The binder covers a surface of loops on a (2Fe-2S) ferredoxin domain-containing protein from a Hydrogenedentes bacterium. The site combines both ends of the target chain with a short middle segment, mixing hydrophobic and charged side chains.

Target: MLKEFAPYKRLVLVCTNVKNDETKPCCGRKDGEAIFTNIREEIRSKNLSDVVRVSKTGCLGKCVNGPNIIVYPDGIWYSEVRLEDIKDIIGDITLGFEER

Starting antibody Fv: VH: EVQLVESGGGLIQPGGSLRLSCVVSGFTVSRHIMSWIRQAPGKGLEWVSVITQIGSTEYADSVKGRFTISRDSSQNTLYLQMNSLRAEDTAVYYCARARVVPGAWGQGTLVTVSS VL: DIQMTQSPSPLSASVGDRVTITCQASQDIRGRLNWYQQKPGKAPKLLIHDAKFFQAGVPSRFSGSGSGTDFTFTISSLQPEDIATYYCQQMKSISLTFGGGTKVEIK

Here is the predicted structure of the unmutated complex.
Amino acid sequence: MLKEFAPYKRLVLVCTNVKNDETKPCCGRKDGEAIFTNIREEIRSKNLSDVVRVSKTGCLGKCVNGPNIIVYPDGIWYSEVRLEDIKDIIGDITLGFEER
Amino acid sequence: EVQLVESGGGLIQPGGSLRLSCVVSGFTVSRHIMSWIRQAPGKGLEWVSVITQIGSTEYADSVKGRFTISRDSSQNTLYLQMNSLRAEDTAVYYCARARVVPGAWGQGTLVTVSS
Amino acid sequence: DIQMTQSPSPLSASVGDRVTITCQASQDIRGRLNWYQQKPGKAPKLLIHDAKFFQAGVPSRFSGSGSGTDFTFTISSLQPEDIATYYCQQMKSISLTFGGGTKVEIK
């Protein structure tokens, strides 16, 4: 086993979990996939994939408040995320990566 | 405001021991990767040691077995215990917070090892 | 440990010259490379992190590029206040090694 620092500087985990039981809250009621795709493509279009990793995740344990996103190492949690919130999230997760 | 302040440097004979302290403010020492870097007079920067958030440590080969990095979360302080000091350990020692934006360094503390 | 080889050392240039400093890693570090400026008697100052991203307040004449093993730091038009020693540091491995430094002087 090799022990190294993480290969990227910021990890963005987007809950896309979908539950078959309709009586239970679900983070990934289709908006989770759209949110993930939009964030990932914005990071790619800004050429930031080397430093910001955007990945899907299963349930983060707070599905009542979904869709949820967590950002490490910053420790920021977003809940009840809508598509219109994405540009604000992009602003947050790209902070500190200014090129010239 | 992030600040890092080193102390504990001074003049010591070969074979002696010193403990350096780095008091930090503006962040919690145990939640960040912290390192010690040194610079011998007229020479370049040399990485000395690192401690990770989970307490894993690593050392430069030149100090391994003689130096110990540690921290005290209640005092928000990083330490470097330096034993069996040698003349080649003479340097300004900096503490730094690593792999973050913005990066942060202290102003350094001088250690002189001389008979 | 990852060895970092920096060149040239030293470097003399005139005000207004384009200055280029290179840093080569002994193994792939992706973009995990920082550039520091150190003026005499001062602590080092981070200018560029992760090969190409800037700390706030860094003048636009400074730039960084590279990935993998070969990295470049450029001052597009050297100013008198840029007299300093410049260091690269890899941030990929837990042993956070530095290059040997490049002292930039005005001729």

All structures and binding outcomes here are computed predictions, not measurements. The prefixes H: and L: mark the binder's heavy and light chains, each numbered sequentially, and unprefixed residues belong to the target. Each candidate is built on and compared with the baseline, the best design so far.

## Candidate 1

Together, L:F53R in CDR-L2 and L:M91Y in CDR-L3 sharply reduce predicted binding. In the baseline, L:Phe53 rests against Leu48, Val51, Phe97, Glu98 and Glu99, while L:Met91 only grazes Phe5. The candidate has no reliable pose. Arginine probably suits that partly hydrophobic patch poorly, though the tyrosine may share the blame.

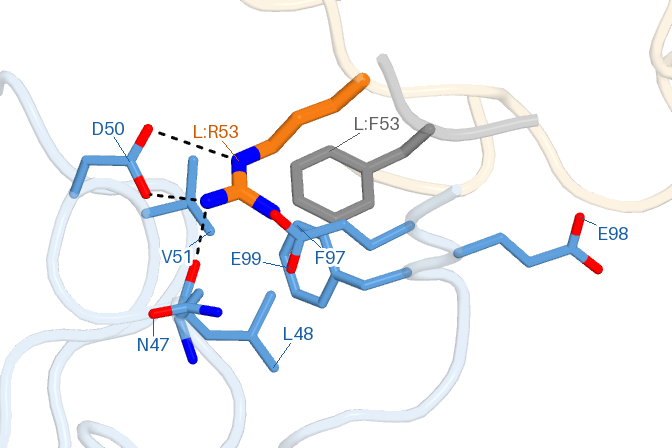
L:F53R near Leu48, Val51 and Phe97, with the old side chain gray, the new one orange and target residues blue. Dashes in these pictures mark polar contacts in a single prediction; the description keeps to bonds found in a majority of the models.

## Candidate 2

With L:R30N in CDR-L1 and L:K52R in CDR-L2, predicted affinity increases. L:Arg52 keeps the lysine's salt bridge to Glu99, adds one to Asp50 and hydrogen-bonds to the Asn47 backbone. L:Asn30 only brushes Pro7, giving up the arginine's backbone hydrogen bonds and Asp50 salt bridge. L:Arg32 also loses its bridge to Asp50, and H:Arg99 its packing on Lys9. The broad guanidinium of L:Arg52 may outweigh these losses, but neither replacement is tested alone. Both enter the baseline.

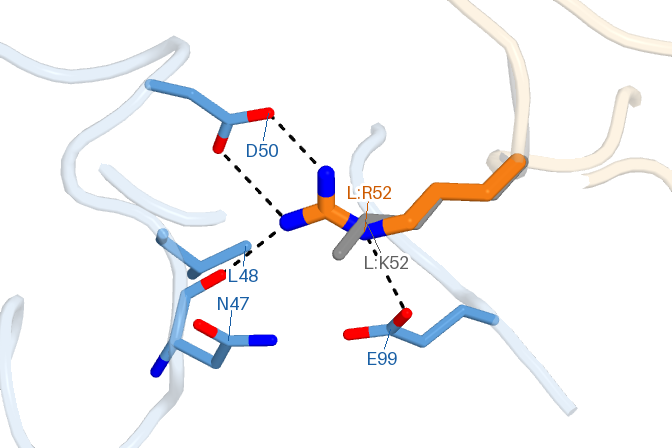
L:K52R beside Asn47, Asp50 and Glu99.

## Candidate 3

The pair L:R52Q and L:S93T underperforms severely in silico, and no dependable pose emerges. Neutral glutamine cannot reproduce the salt bridges of L:Arg52 to Asp50 and Glu99. This seems the likelier cause, since L:Ser93 in CDR-L3 makes only marginal contact with Phe5.

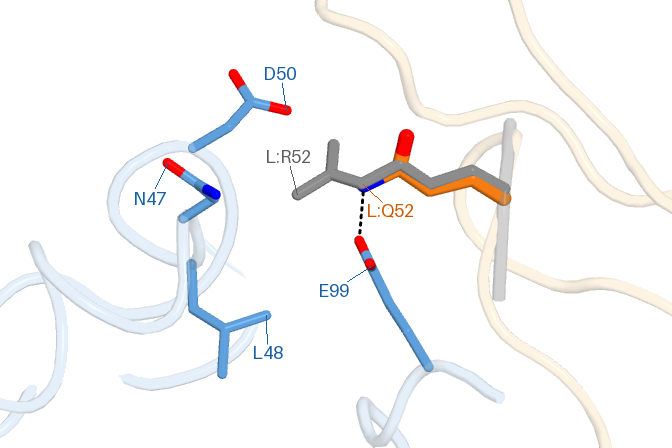
L:R52Q near Asn47, Asp50 and Glu99.

## Candidate 4

Predicted binding is greatly reduced by the single framework replacement L:H49Y. The histidine hydrogen-bonds to the Gly96 backbone and lies against Phe97. A longer tyrosine may be unable to fit there while keeping that bond, although the pose is too uncertain to tell.

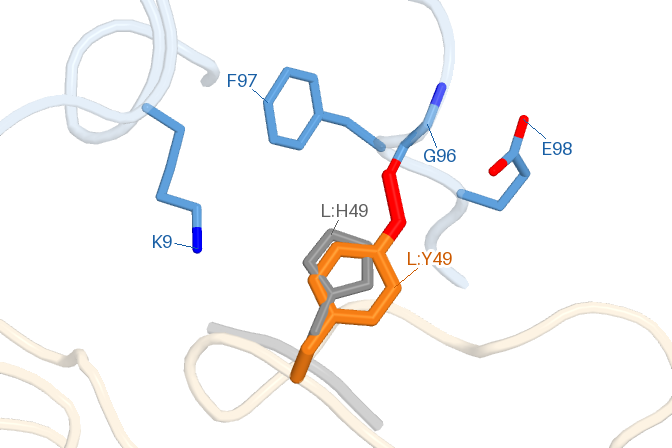
L:H49Y beside Gly96 and Phe97.

## Candidate 5

Combining L:D50P in CDR-L2 with L:K92H in CDR-L3 decreases predicted affinity steeply. L:Asp50 normally forms a salt bridge with Lys9, and L:Lys92 forms one with Glu4 alongside a backbone hydrogen bond to Phe5. No credible pose remains. Losing either charge could be responsible, as could proline's constraint on the loop.

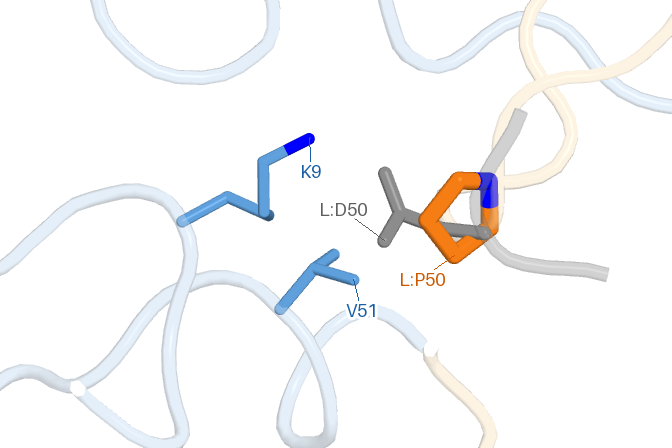
L:D50P laid onto the earlier design's pose, near Lys9 and Val51.

## Candidate 6

The neighbouring CDR-L2 replacements L:F53V and L:F54S greatly reduce predicted binding. They remove the ring facing Leu48, Val51 and Phe97 and the ring lying against Arg100. Serine could in principle keep the backbone hydrogen bond from L:Phe54 to Glu98, so lost packing is the more plausible explanation, but the candidate cannot be placed reliably.

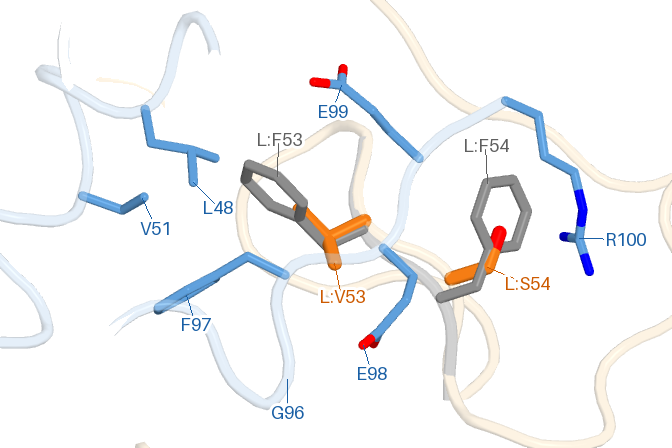
L:F53V and L:F54S laid onto the earlier design's pose, near Leu48, Val51, Phe97 and Arg100.

## Candidate 7

L:I94L in CDR-L3 outperforms the baseline in silico. The isoleucine contacts Lys3 and Phe5, whereas leucine also packs against Glu4, and H:Ser56 gains a hydrogen bond to Lys3. Branching farther from the backbone apparently gives a better fit to the target's N-terminal stretch. The leucine is carried forward.

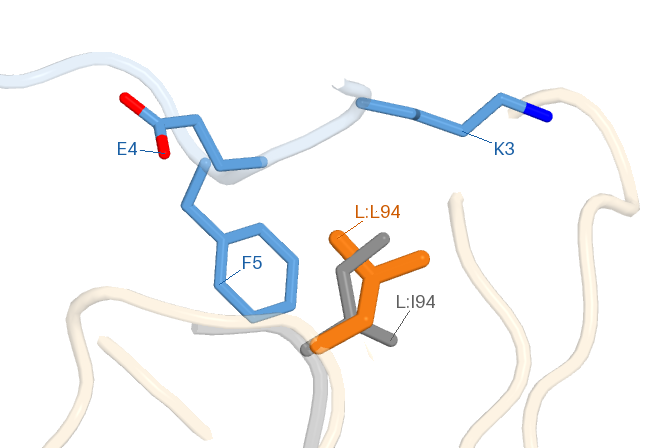
L:I94L against Lys3, Glu4 and Phe5.

## Candidate 8

Predicted binding is essentially unchanged with H:I33V in CDR-H1 and L:R32Q in CDR-L1. H:Val33 preserves packing on Phe5. L:Gln32 hydrogen-bonds to the Ala6 backbone, where the arginine bonded to the backbones of Pro7 and Asp50 and leaned on Lys9. H:Thr52 gains contact with Phe5 and L:Asp50 with Val51, but H:Arg99 now sits near the like charge of Lys9. Gains and losses may cancel, and the baseline stands.

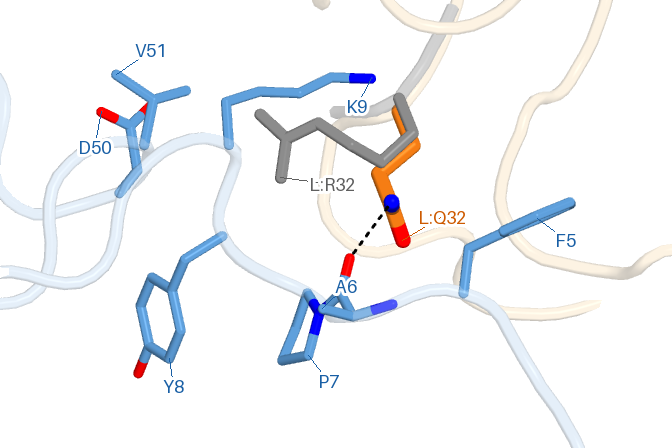
L:R32Q among Ala6, Pro7, Lys9 and Asp50.

## Candidate 9

When L:R32Q is paired with L:G31V, also in CDR-L1, predicted affinity increases. L:Val31 packs against Asp50, where glycine made no lasting contact. L:Gln32 again bonds to the Ala6 backbone and also rests on Pro7, and the contacts of H:Thr52 with Phe5 and L:Asp50 with Val51 reappear. Comparison with candidate 8 suggests that the valine helps by filling empty space, without isolating its effect. Both replacements join the baseline.

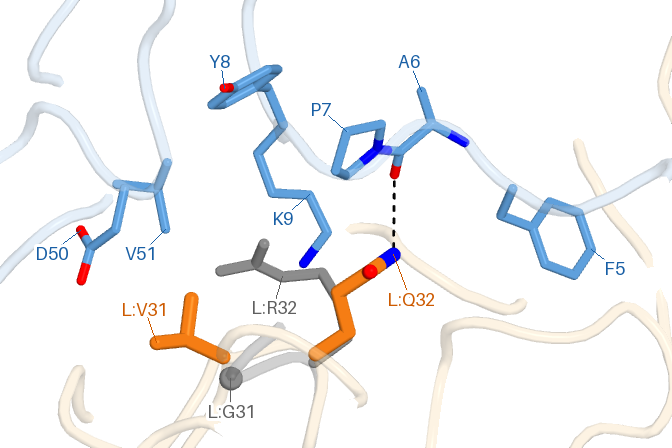
L:R32Q and L:G31V near Ala6, Pro7 and Asp50.

## Candidate 10

On its own, L:F53V causes a large decrease in predicted affinity and leaves no trustworthy pose. Valine is hydrophobic but probably too short to span Leu48, Val51 and Phe97 as the ring does. This replacement could account for the result of candidate 6 by itself.

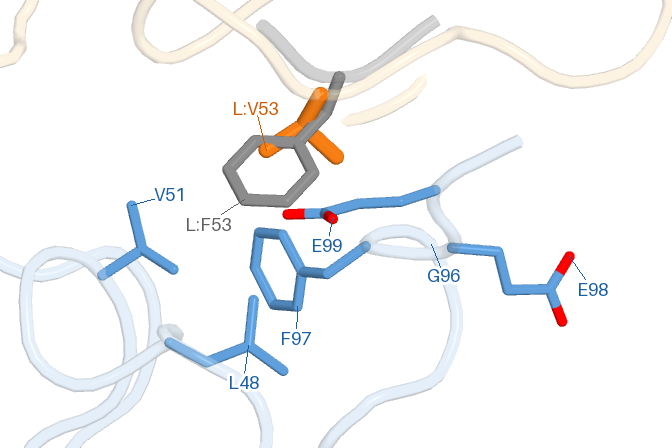
L:F53V facing Leu48, Val51 and Phe97.

## Candidate 11

The candidate carrying H:S56R in CDR-H2 and L:V31L underperforms badly in silico. H:Ser56 lies at the edge of Lys3, where arginine would bring like charges together, and leucine may crowd the space that L:Val31 fills beside Asp50. Both explanations are tentative, as the pose is unresolved.

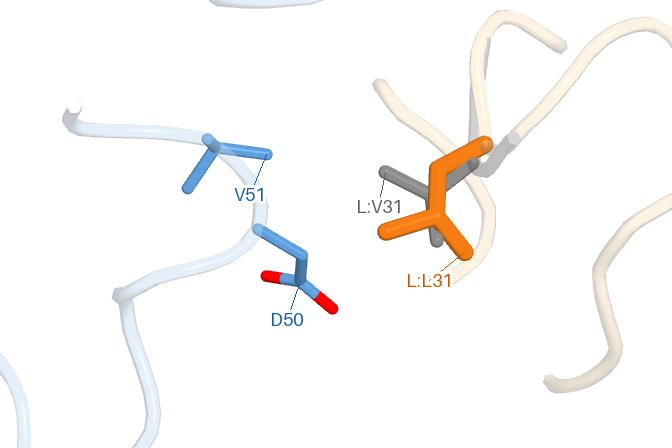
L:V31L near Asp50 and Val51.

## Candidate 12

With L:R52L and L:K92R, predicted binding is strongly reduced. L:Leu52 packs on Glu99 but forfeits the salt bridges to Asp50 and Glu99 and the hydrogen bond to Asn47. The L:Phe62 backbone also loses its bond to Arg100. L:Arg92 retains the backbone bond to Phe5 and gains a salt bridge to Glu4, so the missing charge at L:52 is the likelier cause, as in candidate 3.

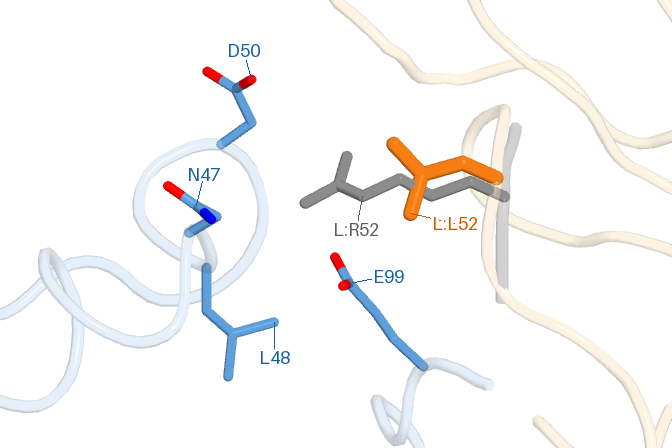
L:R52L beside Asn47, Asp50 and Glu99.

## Candidate 13

Predicted affinity decreases with L:L94V. Valine still contacts Phe5 but loses the leucine's packing on Lys3 and Glu4. Together with candidate 7, this suggests that the position rewards reach along the N-terminal stretch.

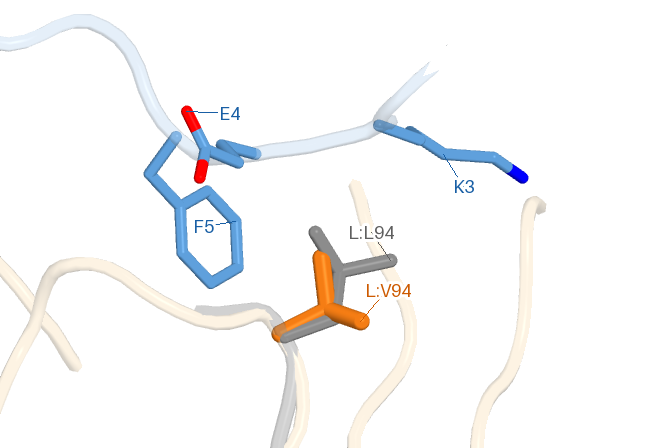
L:L94V beside Lys3, Glu4 and Phe5.

## Candidate 14

L:F53T underperforms by a wide margin in silico, with no convincing pose. Threonine is about as small as valine and more polar, so it probably leaves the patch around Leu48, Val51 and Phe97 poorly covered.

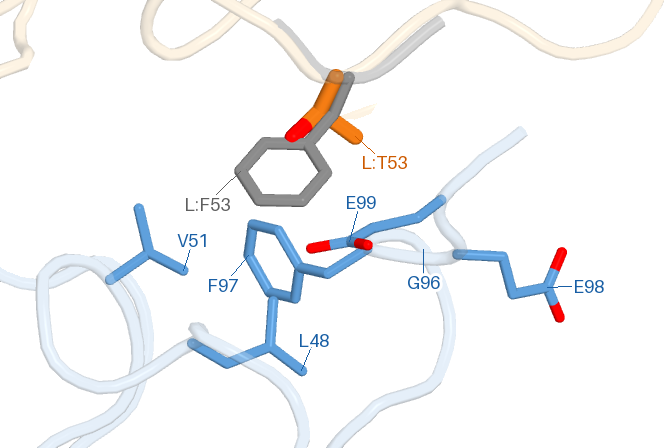
L:F53T facing Leu48, Val51 and Phe97.

## Candidate 15

Predicted binding is improved by H:I33V together with H:R99Q in CDR-H3. Both new residues keep their packing on Phe5, while the arginine's hydrogen bond to the Ala6 backbone and the bond from L:Phe62 to Arg100 disappear. These contacts do not explain the gain. Removing a positive charge near Lys9 may help, but neither replacement is isolated. Both are retained.

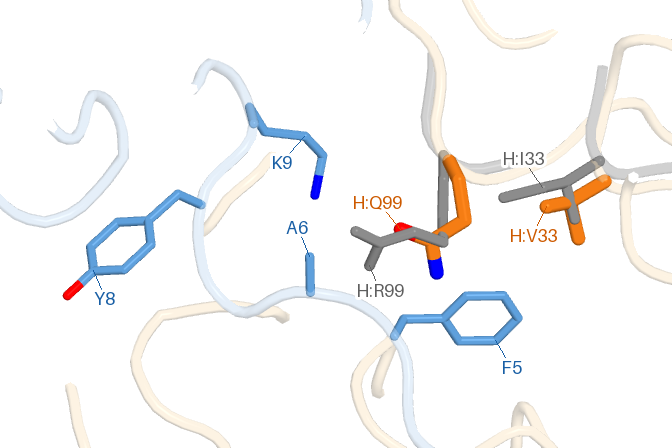
H:R99Q and H:I33V near Phe5, Ala6 and Lys9.

## Final design and target preferences

Candidate 15 is the best design overall. It carries H:I33V, H:R99Q, L:R30N, L:G31V, L:R32Q, L:K52R and L:I94L. Its predicted binding is greatly improved over the start, although the modelled interface is only moderately confident.

Final sequence: VH: EVQLVESGGGLIQPGGSLRLSCVVSGFTVSRHVMSWIRQAPGKGLEWVSVITQIGSTEYADSVKGRFTISRDSSQNTLYLQMNSLRAEDTAVYYCARAQVVPGAWGQGTLVTVSS VL: DIQMTQSPSPLSASVGDRVTITCQASQDINVQLNWYQQKPGKAPKLLIHDARFFQAGVPSRFSGSGSGTDFTFTISSLQPEDIATYYCQQMKSLSLTFGGGTKVEIK

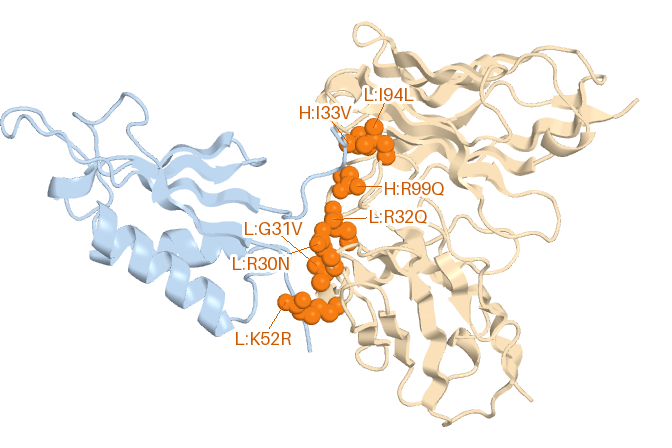
The final complex, with the target pale blue, the binder pale orange and side chains that differ from the start as orange spheres.

The predictions favor a large aromatic side chain at L:53 over Leu48, Val51 and Phe97, and arginine at L:52 between Asp50 and Glu99. They prefer histidine to tyrosine at L:49, beside Gly96 and Phe97. At L:94, leucine fits Lys3, Glu4 and Phe5 better than isoleucine or valine, while H:Val33, H:Thr52, H:Gln99 and L:Leu96 also surround Phe5.

Less certain, because they rest on paired replacements, are preferences for an acid at L:50 facing Lys9, valine at L:31 against Asp50, and glutamine at L:32 and H:99. The predictions argue most clearly against small side chains at L:53, tyrosine at L:49 and shortening L:94. They also suggest avoiding a neutral residue at L:52, a charged one at L:53 and added positive charge near Lys3.